# Editing a nanobody against an Enterococcus DNA methyltransferase

The target is a SAM-dependent DNA methyltransferase from Enterococcus, or possibly one domain of it, and the binder is a nanobody. All structures and changes in binding here are computed, and none has been confirmed by measurement.

Target sequence: MLTSKIVNDLLGVDDSYKAPESLLEKMLDNEERIKLFDEFLKIEQELDRDWFVDHFQEEHSERKRFNQDFTPLPMAELLNKLAGNSRTYFESAAGSGGLLISAWDQNRAEACEHKFDSRAYWYQVEELSDRAVPFLIFNMAIRGMNGVILHGDSLERTFKEVYFIRNDSTEFLKYSEVFVMPKTEIIMAEFGIKKFI

Starting nanobody: EVQLVESGGGQVETGGSLRLSCQASGSTSDIVIMAWFRQRPGKEREFVATILVEIGPPTYGSSVKGRFTISRDNAKSTVYLQMNSLKPEDTAVYYCYALMFTGESWGQGTQVTVSS

The two are predicted to dock like this:
């Protein structure tokens, strides 16, 4: 069972507030990312849920009470339905990816696990929180997802980074690669970005 | 390396249609995005349309939205630009573009001329 203490130990930090920065460094390093995934999977093997919900709730309890409502924007769910297929997923306030994981797990269950092909699904999410994005990268990459994370303000369309999560393998249980995309006109056009900050 | 070859340009009357093709060759598995740009006479090169090689809806420049359609055939490593309801101001050299994780590639361009 993953507790905040265990998570902090695996990330090599002595306080939960340091975890997001440490995690981001590891997620952007190929060898460290894979090593970390392997270490987490020795402790927890259930991929159907966000492992960090308890970690975030413990932090919220320590800093704030009664305002920890983590609810994805209903618009993201509506946009997915209006897109007319379950192969693409959009969410503009993904947090650490609780609903994203549920959508991924449902797609996996419907396709039978041995026939599940990560290349058939696209997960495009946006998140403002500097603290949530590293966990969002973790949650997508450990599950072998294909997609992007736009780190920034979904309403103003101003973003700090675009993270590309790529898995072009048909192998069962393959981790995704993580890339920081260049801040170019074409990336802005593709994802509807008005400005990089 | 990726090489891009455009085809399908030519002359057409106002209101007409043309279909451009761009065939990619070389390390095509590295391509993330394919796009079309154009350079109108006396103007800087401008964005026309983009398509993610993965699943996803295409995106268009405002001056062509509703008239142009980008599509792809990944088996042939080819993208297409269907241009409908053409106007004289669409006269330009049209360039194919590919973005990879490690770089970019441009085609040599194909001329489109829309006569009144």
């Amino acid at each position: 069972m993953l507790t905040s203490k265990i998570v902090n130990d695996l990330l090599g930090v002595d306080d939960s507030y340091k975890a997001p920065e440490s995690l981001l460094e590891k997620m952007l390093d190929n060898e460290e990312r894979i090593k970390l995934f392997d270490e987490f999977l020795k402790i927890e093997q259930e991929l159907d849920r966000d492992w960090f919900v308890d970690h975030f709730q413990e932090e919220h309890s320590e800093r704030k009470r009664f305002n920890q409502d983590f609810t994805p924007l209903p618009m993201a769910e509506l946009l997915n339905k209006l897109a007319g297929n379950s192969r693409t997923y959009f969410e503009s306030a993904a947090g650490s990816g609780g609903l994203l994981i549920s959508a991924w797990d449902q797609n996996r269950a419907e396709a039978c696990e041995h026939k599940f092909d990560s290349r058939a699904y696209w997960y495009q999410v946006e998140e403002l929180s500097d603290r949530a994005v590293p966990f969002l990268i973790f949650n997508m990459a450990i599950r072998g997802m294909n997609g992007v994370i736009l780190h920034g303000d979904s309403l103003e369309r101003t973003f700090k980074e675009v993270y590309f999560i790529r898995n072009d393998s048909t192998e069962f249980l393959k981790y995704s690669e993580v890339f920081v995309m260049p801040k170019t006109e074409i990336i802005m056009a593709e994802f509807g970005i008005k400005k990089f900050i | 390396e990726v090489q891009l070859v455009e085809s399908g340009g030519g002359q057409v009357e106002t209101g007409g249609s043309l279909r451009l093709s761009c065939q990619a060759s070389g390390s095509t598995s590295d391509i993330v995005i394919m796009a079309w740009f154009r350079q109108r006479p006396g103007k800087e090169r401008e964005f026309v349309a983009t398509i993610l090689v993965e699943i996803g809806p295409p995106t268009y420049g405002s001056s062509v939205k509703g008239r142009f359609t980008i599509s792809r055939d990944n088996a042939k490593s080819t993208v297409y630009l269907q241009m409908n309801s053409l106007k004289p101001e669409d006269t330009a050299v049209y360039y194919c573009y590919a973005l990879m994780f490690t770089g970019e590639s441009w085609g040599q361009g194909t001329q489109v001329t829309v006569s009144s």

Numbering runs sequentially along each chain, without an antibody scheme.

The starting design sits against a target helix bearing I186, I187, A189 and E190, using framework residues F37 and F47 along with its CDRs. CDR2 extends to the target's W122 and A120, while F101 in CDR3 lies against the target's F164, R166, F179 and M181. Each variant is compared with the reference, the best design up to that point.

## 1. V32A + I33T

In CDR1, V32 rests on the target's F164 and I33 on its E190. For binding to the target, the pair is predicted to be beneficial, and it becomes the reference.

A32 now touches the target's M181, and T33 hydrogen-bonds to E190, as does the backbone of binder L52. Giving that carboxylate polar partners may help, though neither edit can be credited alone.

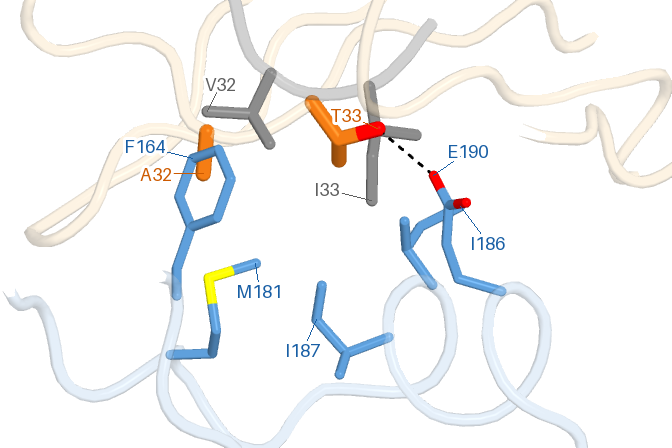
V32A and I33T near target F164, M181 and E190, with old side chains gray, new ones orange and target residues blue. Only one of the repeated predictions is pictured each time, with dashes for its possible hydrogen bonds; the text follows the consensus of the predictions, so the two can differ.

## 2. A35M + T59M

A35 in CDR1 grazes the target's I186, and T59 in CDR2 lies against its A189. The predicted effect on binding is strongly unfavorable, so the reference stays.

The nanobody shifts. M59 meets the target's E190, M35 still only brushes I186, and binder T50 loses its hydrogen bond to E190. The added bulk may not fit the original seating.

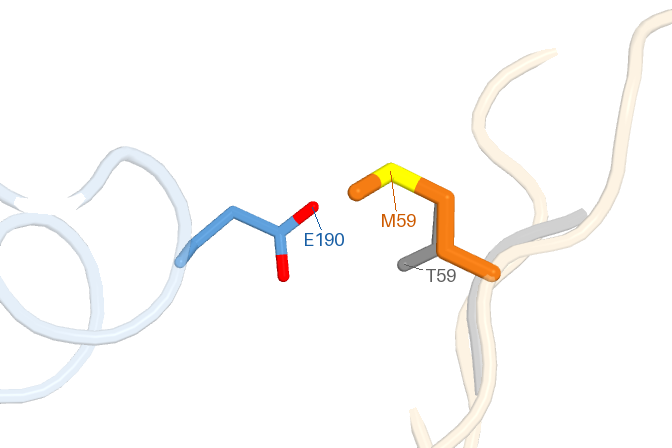
T59M beside target E190, with the old binder laid onto the new pose.

## 3. T33I + L52R

T33 hydrogen-bonds to the target's E190. L52, in CDR2, touches the target's W122 and F191 and binds E190 through its backbone. Applied to this binder, the edits are predicted to improve binding, and both carry forward.

R52 keeps the W122 contact and forms a salt bridge with E190, while the restored I33 covers I186 and E190. Arginine plausibly suits this spot because it can lie along an aromatic ring while pairing with an acid.

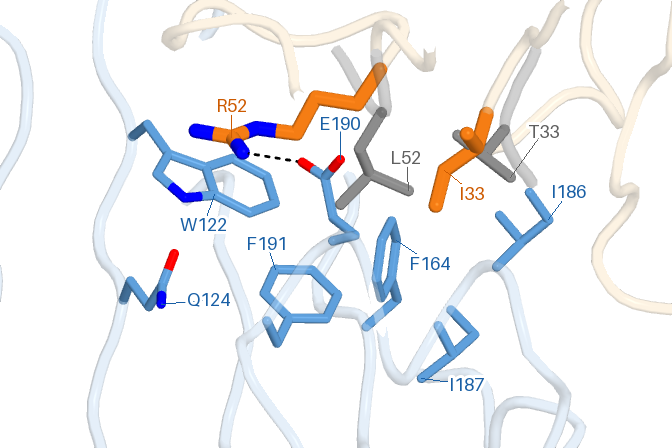
L52R and T33I among target W122, F164, I186 and E190.

## 4. T50I + V53G

In CDR2, T50 touches the target's I186 and hydrogen-bonds to E190, while V53 rests on the target's R166. The binding outlook is strongly negative, and neither edit is kept.

The pose moves. I50 reaches E190 but has no hydroxyl to offer, G53 has no lasting contact, and binder I33 leaves the helix. The lost hydrogen bond is a plausible cause, though glycine may also loosen the loop.

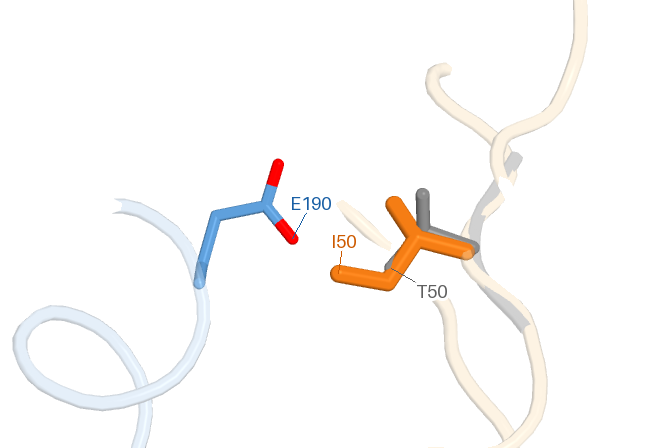
T50I beside target E190, with the old binder superposed on the new pose.

## 5. T59K + L99F

T59 skims the target's A189 and E190, and L99 in CDR3 sits on its I187. This variant is predicted to bind much less strongly than the reference and is dropped.

K59 hydrogen-bonds to the backbone of E190, and F99 lies on the target's M181 and P182. Meanwhile, the target's R166 loses its bonds to binder I31 and E54. The larger ring may disturb the neighboring loops, but the lysine could contribute too.

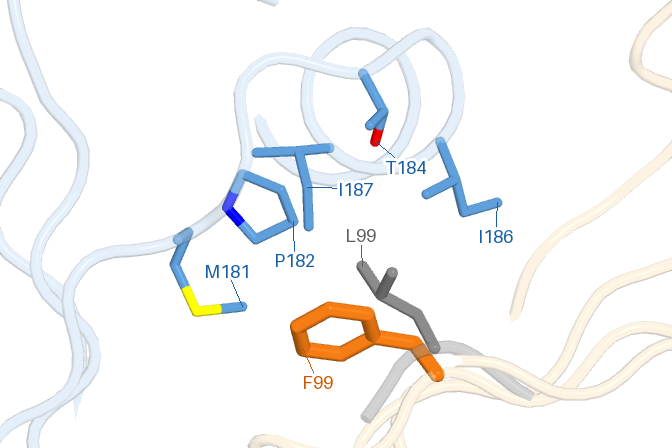
L99F near target M181, P182 and I187.

## 6. E54T + M100W

E54 in CDR2 touches the target's W122 and N146 and forms a salt bridge with R166. M100 in CDR3 hardly reaches the target's P182. For binding, the pair is predicted to be very harmful, so it is discarded.

T54 retains only W122, and W100 finds no stable partner. Threonine is short and uncharged, so losing the salt bridge is a likely part of the cost.

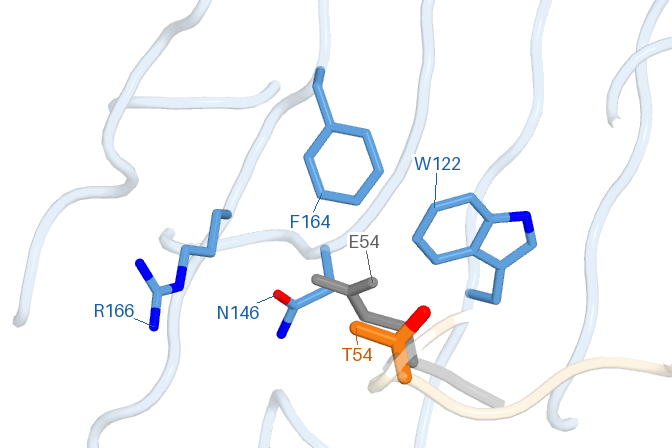
E54T near target W122, N146 and R166.

## 7. R52Y + L99Y

R52 spans the target's W122 and E190, and L99 contacts its I187. The computed effect on binding is highly unfavorable, leaving the reference in place.

No reliable pose emerges, so the new contacts are unknown. Tyrosine cannot replace arginine's charge, and either ring might crowd the interface.

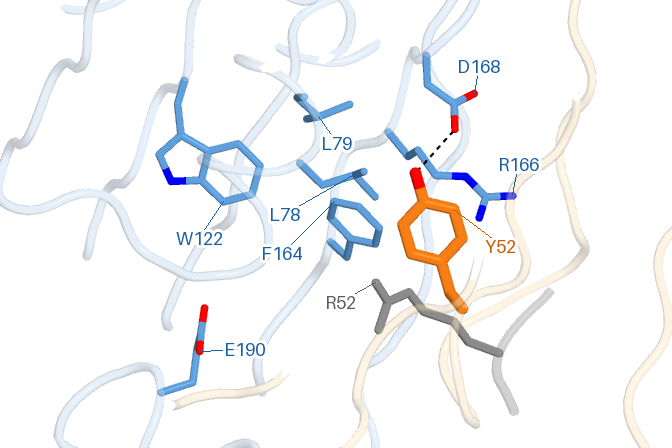
R52Y with target W122, F164, R166 and E190.

## 8. I31S + L99E

I31 in CDR1 hydrogen-bonds through its backbone to the target's R166, while L99 leans on the target's I187. In this binder, the edits are expected to be severely detrimental to binding and are set aside.

The placement is again too uncertain to read. A carboxylate beside hydrophobic I187 could be costly to bury, but its effect cannot be separated from the serine's.

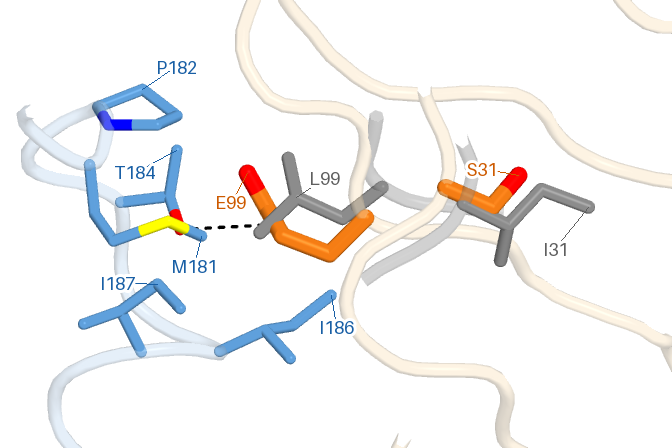
L99E and I31S, shown with target M181, P182, I186 and I187.

## 9. R52M

R52 lies on the target's W122 and pairs with its E190. With methionine here, the predicted outlook for binding is sharply negative, and arginine stays.

M52 touches W122, E190 and F191, but the salt bridge is gone, as are the bonds from binder I31 and E54 to the target's R166. This lone edit suggests that a long hydrophobic chain cannot stand in for arginine's charged tip.

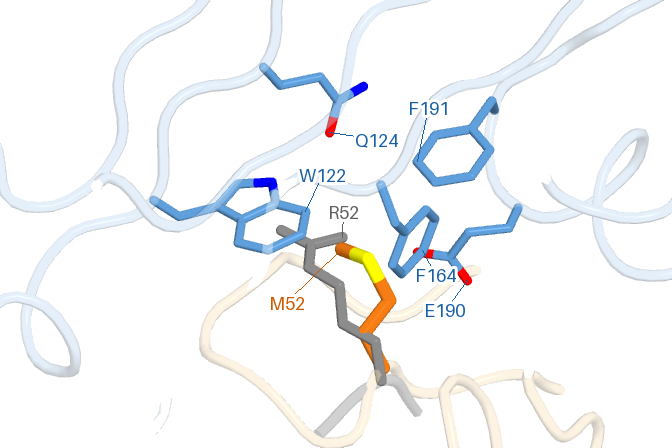
R52M among target W122, E190 and F191.

## 10. T50Y

T50 sits against the target's I186 and donates a hydrogen bond to E190. The tyrosine variant appears, by prediction, to bind far less strongly, and it is not retained.

There is no dependable pose to inspect. Tyrosine has a hydroxyl too, but at the end of a bulky ring. Together with variant 4, this suggests a need for a small polar side chain.

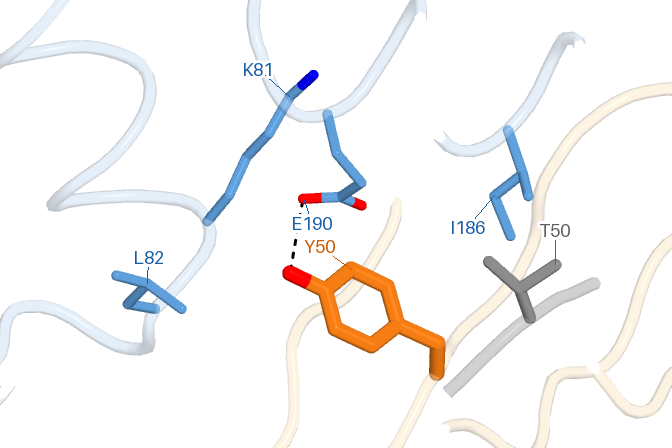
T50Y with target I186 and E190.

## 11. V53I + I55P

V53 touches the target's R166, and I55 at the tip of CDR2 spreads across the target's R87, T88, A120, Y121 and W122. For binding, the pair is predicted to be inconsequential, so the reference stands.

I53 makes no persistent contact, and P55 keeps only A120 and Y121. Shedding those contacts at no clear cost suggests that this edge of the interface is forgiving.

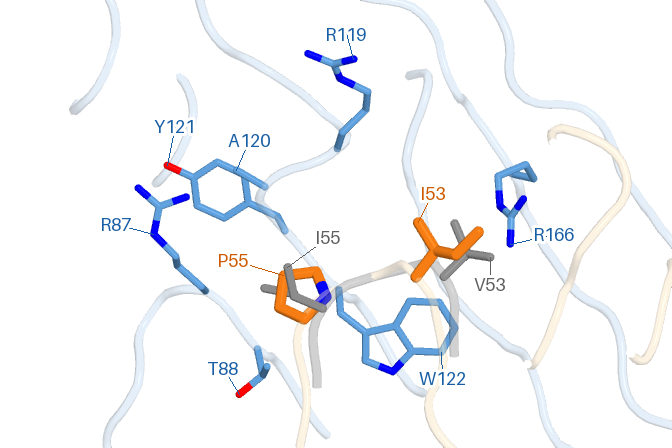
I55P and V53I near target R87, A120, Y121 and R166.

## 12. I31W + Y97F

The backbone of I31 binds the target's R166, and Y97 in CDR3 rests on the target's I186. The modelled effect on binding is strongly unfavorable, and the pair is dropped.

F97 still meets I186, but binder I33 and T50 lose touch with it, and W31 only grazes R166. Tryptophan may distort CDR1, although a role for the missing tyrosine hydroxyl cannot be excluded.

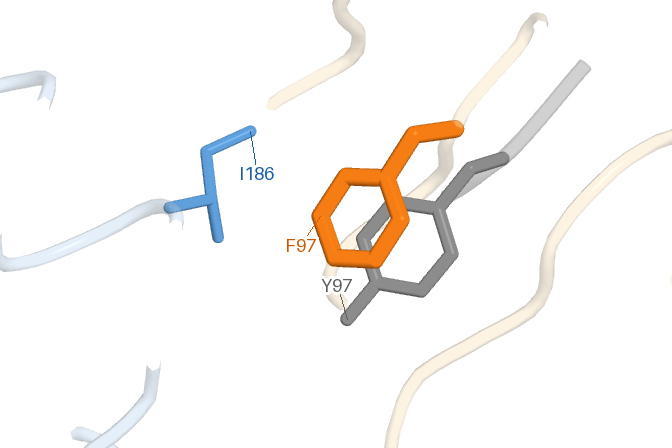
Y97F beside target I186.

## 13. L99H

L99 makes a hydrophobic contact with the target's I187. Histidine here is predicted to be detrimental to binding, so leucine remains.

H99 touches the target's P182, T184, I186 and I187 and hydrogen-bonds to T184. Yet binder I31 and E54 both lose their bonds to the target's R166. The local gains apparently fail to repay those losses, and a polar ring may suit this mostly hydrophobic patch poorly.

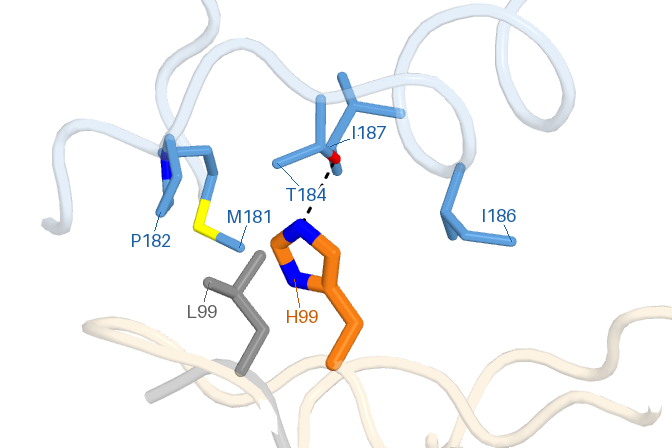
L99H among target P182, T184, I186 and I187.

## 14. E54R

E54 contacts the target's W122 and N146 and pairs with its R166. The binding outlook for this charge reversal is very negative, and the reference is unchanged.

R54 touches the target's R119 and W122 and forms a salt bridge with D168 instead, while binder I31 loses its bond to R166. The new ion pair probably cannot offset replacing R166's acidic partner with another positive charge.

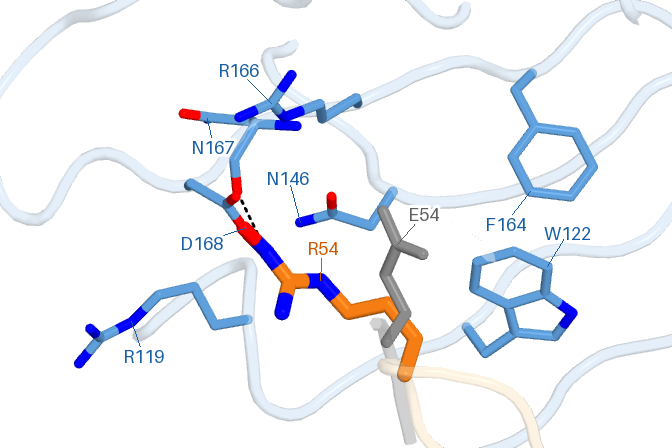
E54R near target R119, W122, R166 and D168.

## 15. Y97L

Y97 lies against the target's I186. The leucine variant is predicted to bind more strongly and becomes the reference.

L97 keeps that contact. Elsewhere, binder I33 gains the target's F164, A35 gains I186 and F37 gains E185, while F47 and T50 let go of I186. A smaller aliphatic side chain may let the nanobody settle more comfortably against the helix.

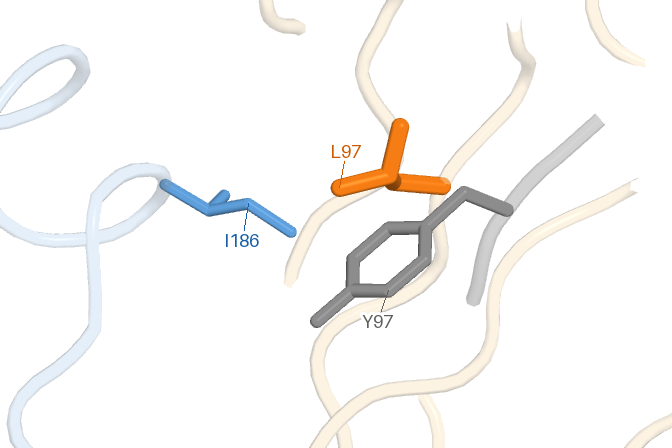
Y97L beside target I186.

## 16. R52V + L99F

R52 bridges the target's W122 and E190, and L99 now nestles among the target's M181, P182, T184, I186 and I187. For binding, these edits are predicted to be very harmful, and neither is kept.

F99 touches the same residues as leucine. V52 contacts the target's W122, F164 and E190 but cannot form a salt bridge, and binder E54 ends up near the like-charged target D168. The result fits the cost of losing arginine in variant 9, though phenylalanine may add to it.

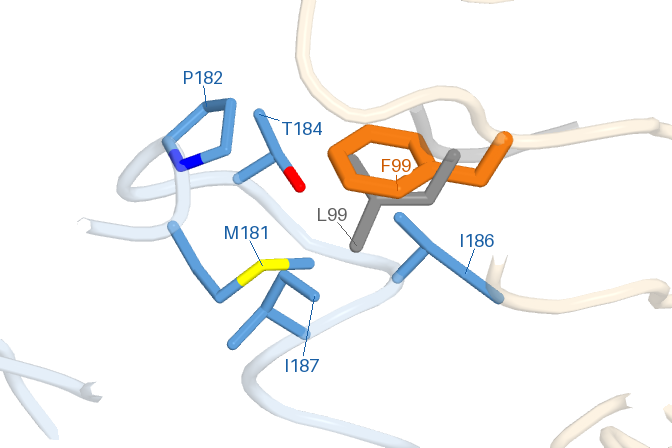
L99F among target M181, P182, T184, I186 and I187.

## 17. D30E + T59R

D30 in CDR1 has no consistent target contact, and T59 just brushes the target's A189 and E190. The predicted effect on binding is neutral, so the reference holds.

E30 remains unengaged, while R59 lies on E190 and hydrogen-bonds to its backbone, with no evident benefit. A long basic residue seems tolerable here, which hints that L99F was the larger problem in variant 5.

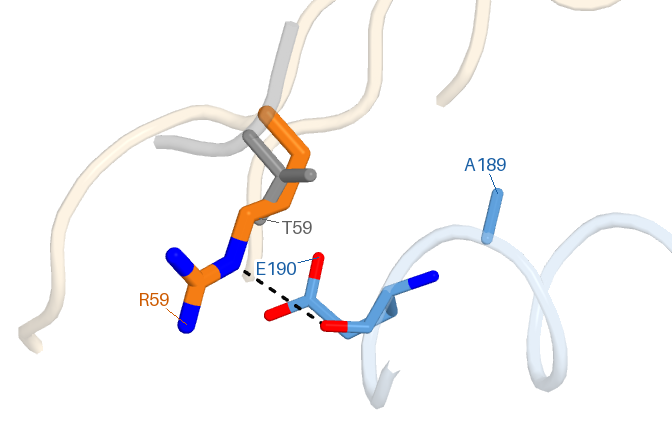
T59R beside target A189 and E190.

## What this target wants from a binder

The best design comes from variant 15 and carries V32A + L52R + Y97L, with I33 back as it began. It is predicted to bind far better than the start, with a confidently modelled interface.

Final nanobody: EVQLVESGGGQVETGGSLRLSCQASGSTSDIAIMAWFRQRPGKEREFVATIRVEIGPPTYGSSVKGRFTISRDNAKSTVYLQMNSLKPEDTAVYYCLALMFTGESWGQGTQVTVSS

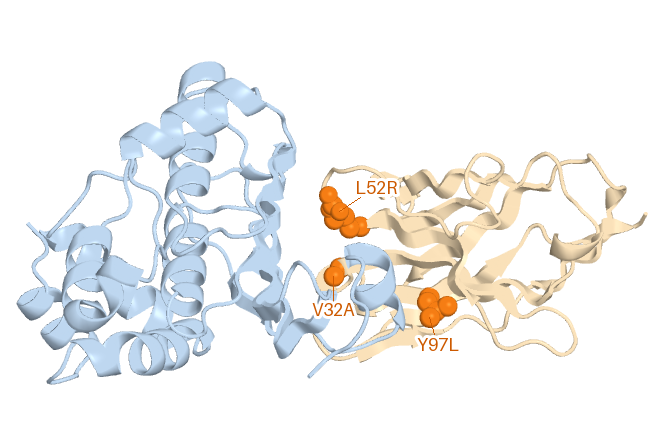
The whole final complex, with the target pale blue, the binder pale orange and side chains that differ from the start as orange spheres.

The predictions favor matched partners for two charged target residues. E190 takes a salt bridge from binder R52, which also lies on the target's W122, and a hydrogen bond from the small T50. R166 takes a salt bridge from binder E54 and hydrogen bonds from the backbone of S29 and I31.

Around the target's I186 and I187, they favor moderately sized aliphatic side chains: I33, L97 and L99. Binder A32 and F101 cover the target's F164, and framework R45 pairs with the target's E185, although F101 and R45 were never varied. Binder positions 30, 55 and 59 appear more permissive, on the evidence of paired edits.

The predictions argue against removing the charge at binder position 52, reversing it at 54, enlarging T50, or placing rings or an acid at 99. Above all, they disfavor gaining new contacts at the expense of the bonds to the target's E190 and R166.